# A nanobody against a Rhodospirillales ANTAR domain-containing protein

Target, the ANTAR domain-containing protein: MPVDPAQVFRTATDLLRRHGRLAVELAEEEVQSVARAGDLPALDLALLVLTEIERHQGRSSTPVT

Starting nanobody: QVQLVESGGGVVQPGRSLRLSCAASGFTSGIIFMGWYRQAPGKQRELVARIYIRVDVTNYADSVKGRFTISRDNSKNTMYLQMNSLKPEDTAVYYCAALVFLGPGGQYDHWGQGTQVTVSS

Computed backbone of the complex, before any changes:
């Protein structure tokens, strides 16, 4: 089933509160770590958290269509 | 306005190959992964292959590993499923899907209409 949106929001907000502008880099590092581990449920969560942090800081990637 | 359009299905003999295509349009941002699912008569829809957009990760169902390959063409916004060494048990409707995240409270699975693959003598 899909990842809980409330968990995504809470995790992203906590990273932003604790680390400020470094939150994006830390979230990116987590994505790479879980990808290497092959933990797909964790990868889904990590990518959603990264996406939310990017949206919050206005640092979005070019949209994929 | 988001659309996923599958093509490439058909009827083939066992041991042969097919290549499915999924053209994606209307997405603005937030695609996490794309993938192929299939549903055989009387069975639940199951994951076949998934490809992540932001990282170089793919995932396959055990039943298709070594036979199927998922890939993307970045220039065409198109995803492919190369299906080799097809077996009768691969017979199913194949669906393209995408997971899109639009912010808190908004997470969407988008699905195509499906394309039939039939493997028979």
């Amino acid at each position: 089933m899909p990842v809980d949106p409330a968990q995504v929001f809470r995790t992203a907000t906590d990273l932003l509160r604790r680390h400020g502008r470094l939150a994006v880099e830390l979230a990116e590092e987590e994505v790479q770590s879980v990808a290497r581990a092959g933990d797909l449920p964790a990868l889904d969560l990590a990518l959603l958290v990264l996406t939310e942090i990017e949206r919050h800081q206005g640092r979005s990637s070019t949209p994929v269509t | 306005q988001v659309q996923l359009v599958e093509s490439g299905g058909g009827v083939v003999q066992p041991g042969r190959s097919l290549r499915l295509s999924c053209a994606a349009s209307g997405f603005t941002s937030g695609i996490i992964f794309m993938g192929w699912y299939r549903q055989a008569p009387g069975k639940q829809r199951e994951l076949v292959a998934r490809i992540y957009i932001r990282v170089d990760v793919t995932n396959y169902a055990d039943s298709v590993k070594g036979r199927f390959t998922i890939s993307r063409d970045n220039s065409k916004n198109t995803m492919y499923l190369q299906m080799n060494s097809l077996k009768p048990e691969d017979t199913a409707v194949y669906y393209c899907a995408a997971l899109v995240f639009l912010g808190p409270g908004g997470q969407y699975d988008h699905w195509g209409q499906g394309t039939q693959v039939t493997v028979s003598s």

The site is mostly helical. The target's Leu40, Leu43, Leu47 and Leu48 form a hydrophobic surface around the acidic Asp44, with Glu52 and Glu54 farther along. The binder's CDR1 and CDR2 loops cover this surface, while CDR3 reaches toward the target's Val3, Val8 and Phe9. Numbering is sequential along each chain, rather than by an antibody scheme.

All structures and binding outcomes here are computed predictions, not measurements.

## The CDR2 contacts and surrounding loops

Q: How would you classify the predicted effect of the binder substitution Arg50Tyr on affinity: enhancing, neutral or detrimental?

A: Strongly detrimental. Arg50 forms a salt bridge with the target's Asp44, and the variant cannot be placed with confidence. Tyrosine is uncharged, so losing that pairing is a likely cause.

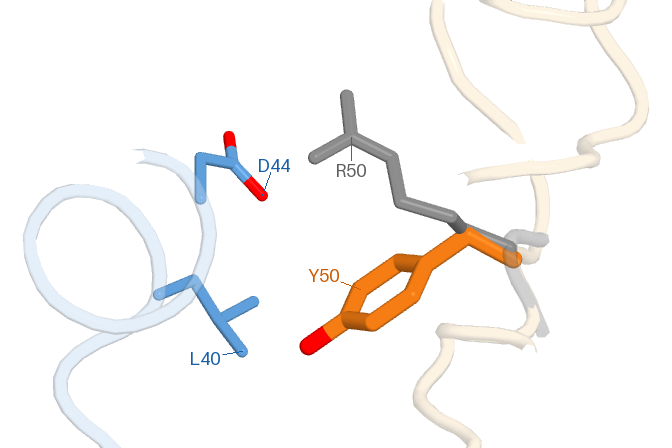
Arg50Tyr overlaid on the earlier pose near target Leu40 and Asp44, with the old side chain gray, the new one orange and target residues blue. These views use one predicted model apiece and draw its polar contacts as dashes; some don't hold up in repeat predictions, and the text doesn't count them.

Q: Suppose we might order Gln107Phe. Is it predicted to bind better or worse than the best design so far?

A: Neither; it is about the same. Gln107 hydrogen-bonds to the backbone of target Val3, whereas phenylalanine lies against Val3, Asp4, Pro5 and Leu48. The trade appears even, and glutamine stays.

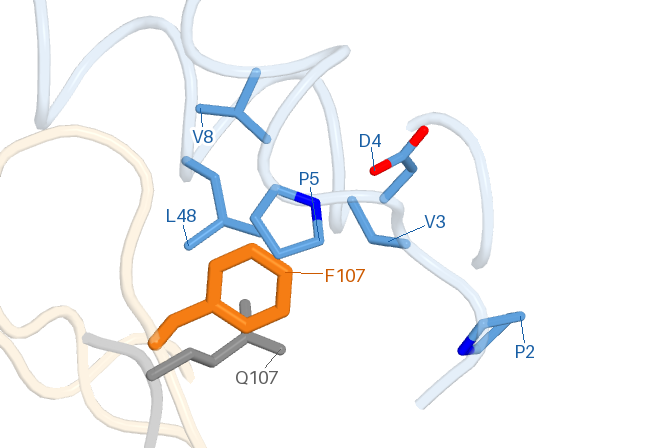
Gln107Phe with target Val3, Asp4, Pro5 and Leu48.

Q: Would dropping the combination of Phe27His, Ser29Gln, Arg50His and Val55Trp mean missing a better binder?

A: No, predicted binding declines sharply, and no reliable pose emerges. Originally, Phe27 has no steady contact, Ser29 grazes target Pro63, and Val55 rests on Leu43. A mostly neutral histidine probably cannot replace Arg50's salt bridge, though the substitutions are not separated.

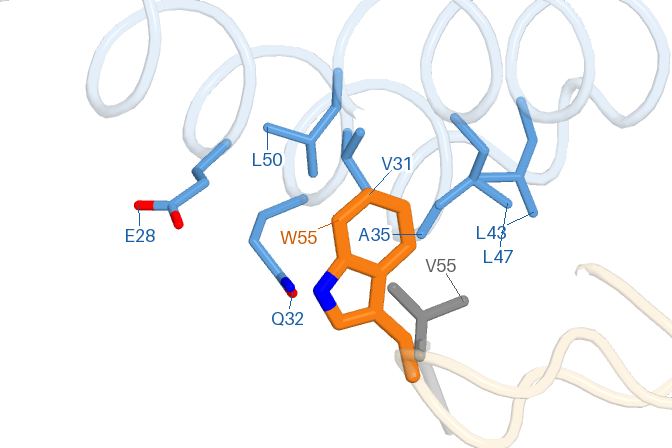
Val55Trp overlaid on the earlier pose, near target Val31, Ala35, Leu43 and Leu47.

Q: How does Tyr52Glu fare against the best design so far?

A: It is predicted to fare worse. Tyr52 lies against target Leu40, Leu43, Asp44 and Leu47 and hydrogen-bonds to Asp44. The variant's placement is uncertain, but glutamate would bring negative charge among leucines and beside another acid.

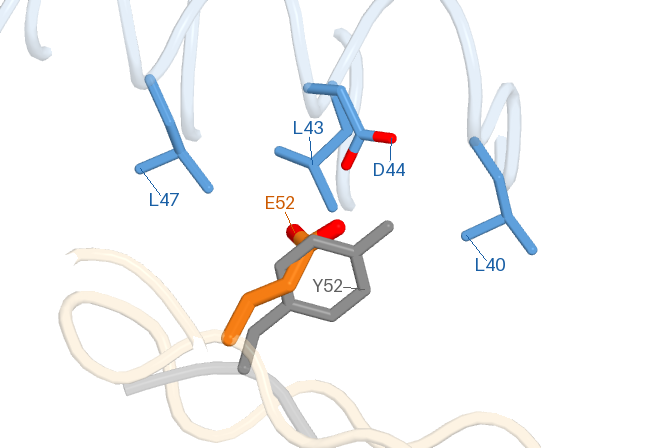
Tyr52Glu with target Leu40, Leu43, Asp44 and Leu47.

Q: Is Tyr52Asn enhancing, neutral or detrimental for modelled affinity?

A: Detrimental, by a wide margin, and its pose is unresolved. Asparagine can form hydrogen bonds, but is probably too short and polar to cover the target's leucines as the ring does.

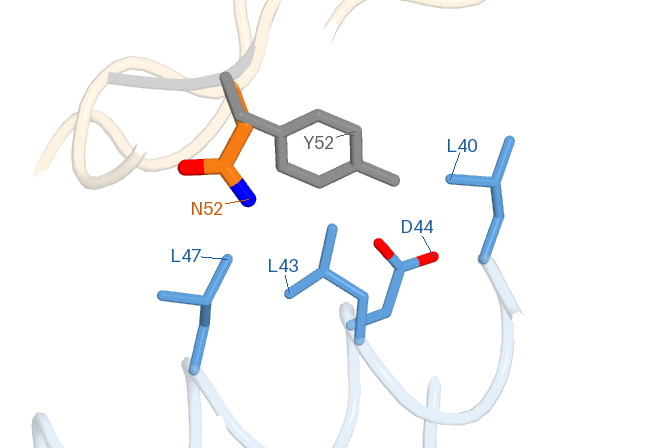
Tyr52Asn overlaid on the earlier pose, with target Leu40, Leu43, Asp44 and Leu47.

Q: If we order Phe27Asn, Val55Phe, Asn59Ile and Gly105Leu together, should we expect better or worse binding?

A: Expect much worse. Beforehand, Val55 meets target Leu43, Asn59 meets Leu40, Gly105 brushes Pro5, and Phe27 has no lasting partner. Added bulk may crowd the interface, but without a dependable pose the cause stays open.

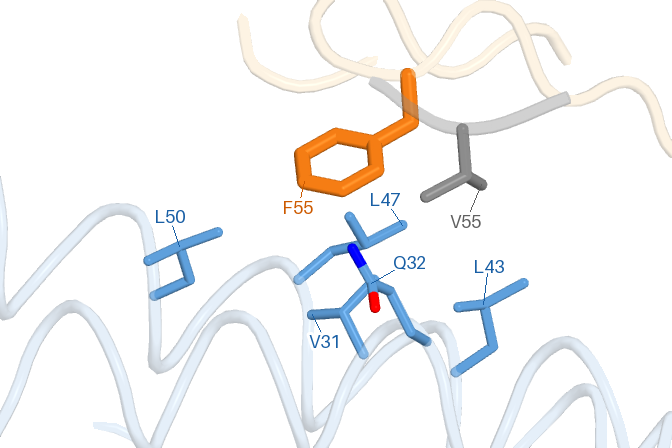
Val55Phe with target Val31, Gln32, Leu43, Leu47 and Leu50.

Q: Would we miss a better binder by leaving Arg50Met off the panel?

A: No, computed binding falls steeply. The model finds no convincing placement. Methionine keeps a long, flexible side chain without the charge, suggesting that length alone does not satisfy target Asp44.

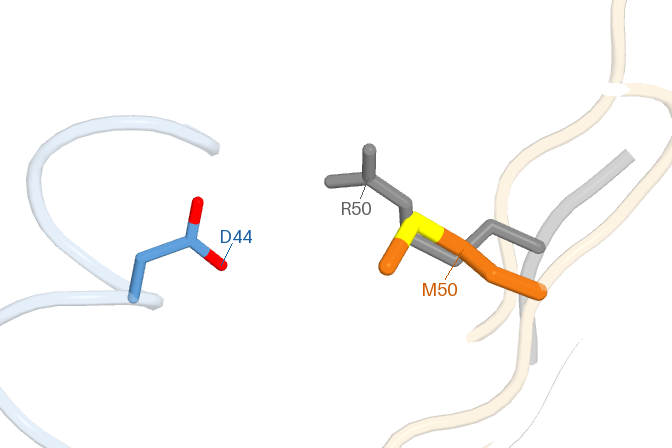
Arg50Met with target Asp44.

Q: Briefly, how does Tyr52Leu compare with the best design so far?

A: It fares far worse in the prediction, with no trustworthy pose. Leucine is hydrophobic but cannot hydrogen-bond to target Asp44. Together, the replacements suggest that this position benefits from combining a broad ring with a hydroxyl.

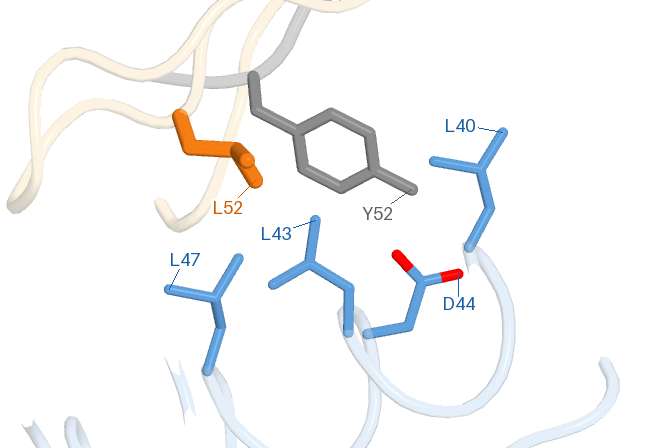
Tyr52Leu with target Leu40, Leu43, Asp44 and Leu47.

Q: How would you classify the joint effect of Arg50Lys, Arg54Tyr, Leu102Tyr and Gly105Glu on predicted affinity?

A: Detrimental, and the new contacts are uncertain. Arg54 lies on target Leu47 and forms a salt bridge with Glu54, which tyrosine cannot retain. Lys50 keeps its charge but may reach Asp44 less well. Leu102 has no steady contact to lose, and Gly105 only skims Pro5. No single substitution can be blamed.

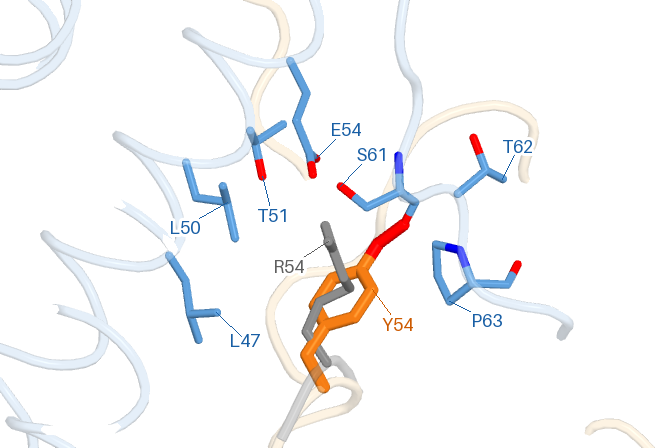
Arg54Tyr with target Leu47, Leu50, Thr51 and Glu54.

## Around CDR1

Q: Is a variant with Phe27His, Ile32Tyr, Gly103Asn and Gln107Lys worth ordering for tighter binding?

A: No, predicted binding drops greatly. Ile32 sits against target Leu47 and Leu48, Gly103 grazes Glu52 and Arg55, Gln107 bonds to Val3, and Phe27 holds no contact. Tyrosine might overfill the space beside the leucines, but the variant's unsettled pose cannot confirm that.

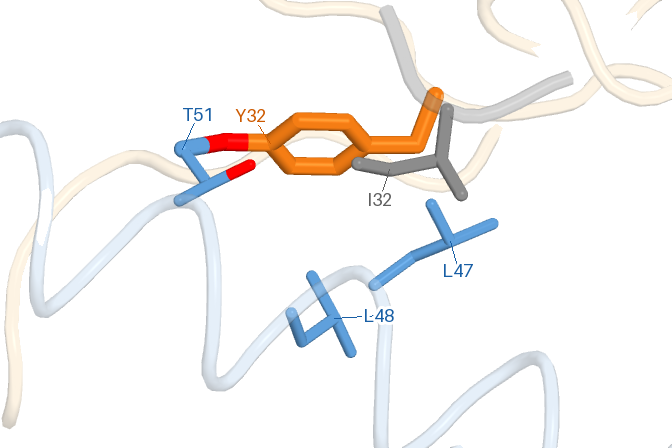
Ile32Tyr with target Leu47, Leu48 and Thr51.

Q: Would dropping Phe33Tyr mean missing a better binder?

A: Yes, it is predicted to bind better, and it replaces the starting sequence as the best design so far. Phe33 presses against target Asp44, whereas Tyr33 only brushes it. A more polar ring may suit this acidic neighbourhood, but the contacts do not explain the gain.

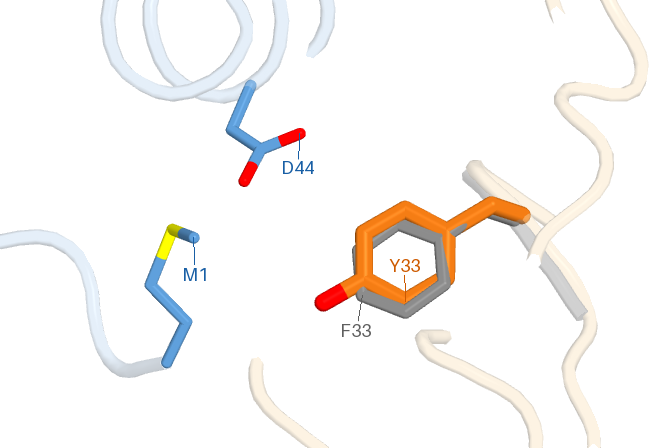
Phe33Tyr with target Met1 and Asp44.

## CDR3 and the edges of the site

Q: How does Phe101Gly fare when added to that design?

A: Better, by prediction, so it is carried forward. Phe101 covers target Leu48, Thr51 and Glu52; glycine scarcely reaches the first two. Elsewhere, binder Leu99 gains contact with Asp44 and Tyr108 with Pro5 and Leu48, while Pro104 loses Glu52. Removing the ring may let the loop settle differently.

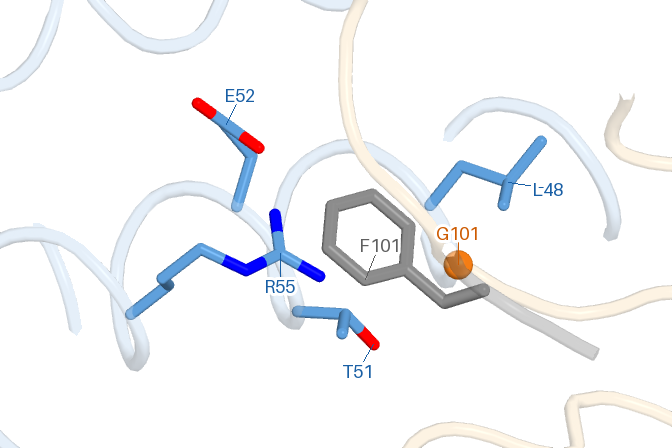
Phe101Gly with target Leu48, Thr51, Glu52 and Arg55.

Q: Is the computed effect of Pro104Gly on affinity enhancing, neutral or detrimental?

A: Neutral, so this step is not kept. Proline rests on target Phe9, while glycine lightly touches Phe9, Glu52 and Arg55. The proline's packing seems dispensable.

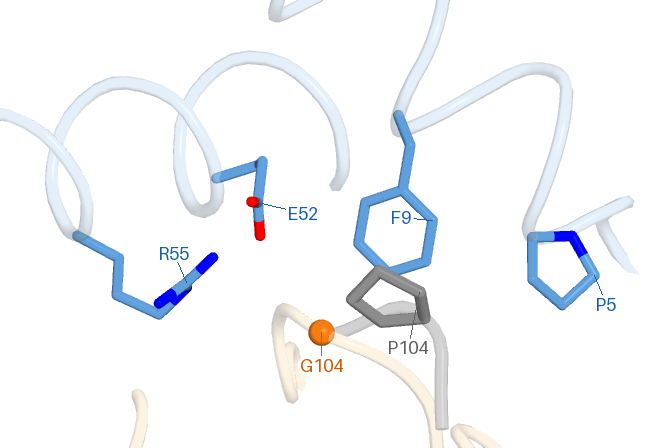
Pro104Gly with target Pro5, Phe9, Glu52 and Arg55.

Q: Before ordering Gly30Ser, Val57Gln, Leu99Asp and Tyr108Thr together, should we expect better or worse binding than the best design so far?

A: Far worse, the model predicts, and the pose shifts. Asp99 loses the leucine's contact with target Asp44, and Thr108 loses the tyrosine's contacts with Val3, Pro5, Val8 and Leu48. Gln57 retains Leu43 and hydrogen-bonds to the backbone of target Ala35, which binder Val55 now also meets. Position 30 still grazes Ser61, but no longer Thr51. Repulsion between Asp99 and Asp44 is plausible, though not isolated.

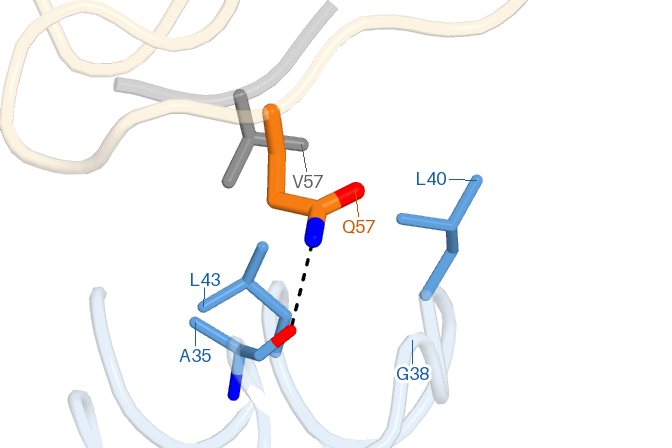
Val57Gln with target Ala35, Gly38, Leu40 and Leu43.

Q: Would discarding the combination of Gly101Tyr, Pro104Gly, Gly106Ala and Tyr108Thr cost us a better binder?

A: Yes, predicted binding improves, and all four are kept. In a shifted pose, Tyr101 replaces glycine's faint contacts by covering target Val8, Leu48, Thr51 and Glu52, with a hydrogen bond to Glu52. Position 104 trades Phe9 packing for a backbone hydrogen bond to Glu52, and Ala106 newly brushes Pro5. Binder Gln107 regains its bond to Val3, while position 108 loses its contacts and Leu99 leaves Asp44. Bonding to Glu52 may outweigh those losses, but credit belongs to the set.

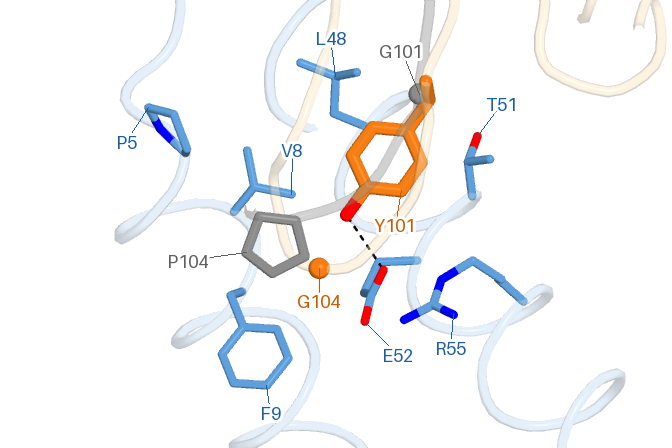
Gly101Tyr and Pro104Gly with target Val8, Phe9, Leu48, Thr51 and Glu52.

Q: In short, how does Thr28Ile fare against the best design so far?

A: About equally in the model, so threonine stays. Neither side chain steadily touches the target, and a new contact between binder Gln107 and target Pro2 brings no evident benefit.

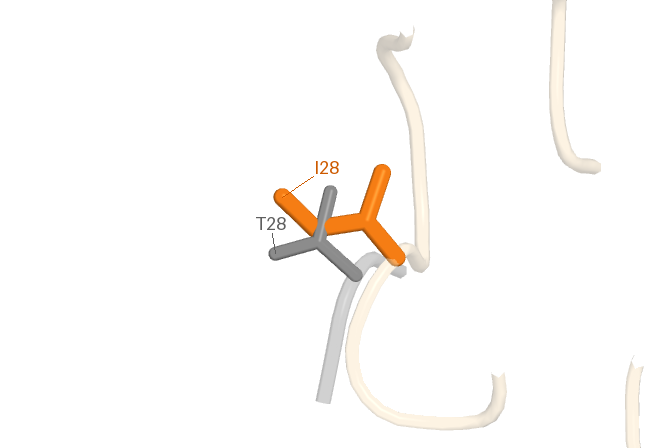
Thr28Ile, with no target residue close enough to draw.

## What the target wants

The best design overall carries Phe33Tyr, Phe101Tyr, Pro104Gly, Gly106Ala and Tyr108Thr. It is predicted to bind far better than the start, with moderate confidence in its interface.

Final nanobody: QVQLVESGGGVVQPGRSLRLSCAASGFTSGIIYMGWYRQAPGKQRELVARIYIRVDVTNYADSVKGRFTISRDNSKNTMYLQMNSLKPEDTAVYYCAALVYLGGGAQTDHWGQGTQVTVSS

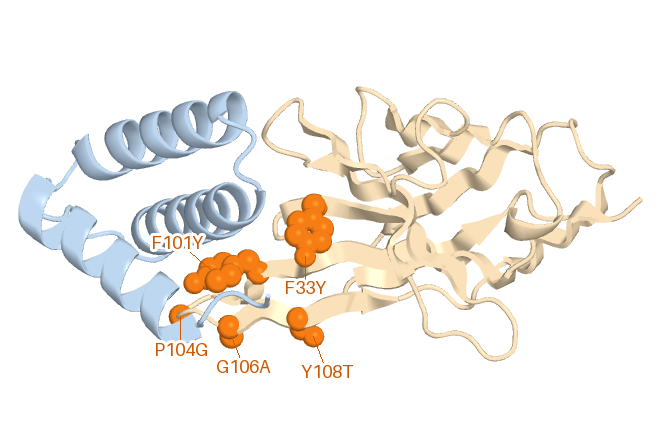
The final complex, with the target pale blue, the binder pale orange and side chains that differ from the start as orange spheres.

The predictions favor a binder that covers the target's leucines while giving its acids partners. The clearest preferences are Arg50, for a salt bridge with target Asp44, and Tyr52, for leucine packing plus a hydrogen bond. Binder Ile32, Val55, Val57 and Asn59 complete the leucine cover, and Arg54 pairs with Glu54, although these are varied only in combinations.

Tyrosine is favored over phenylalanine at position 33. CDR3 is more adaptable: glycine beats phenylalanine at 101, yet the best modelled loop offers both Tyr101 and the Gly104 backbone to target Glu52.

The predictions argue against removing the charge at 50 or the tyrosine at 52. More tentatively, they disfavor bulky rings at 32 and 55, and acidic side chains near the target's Asp44.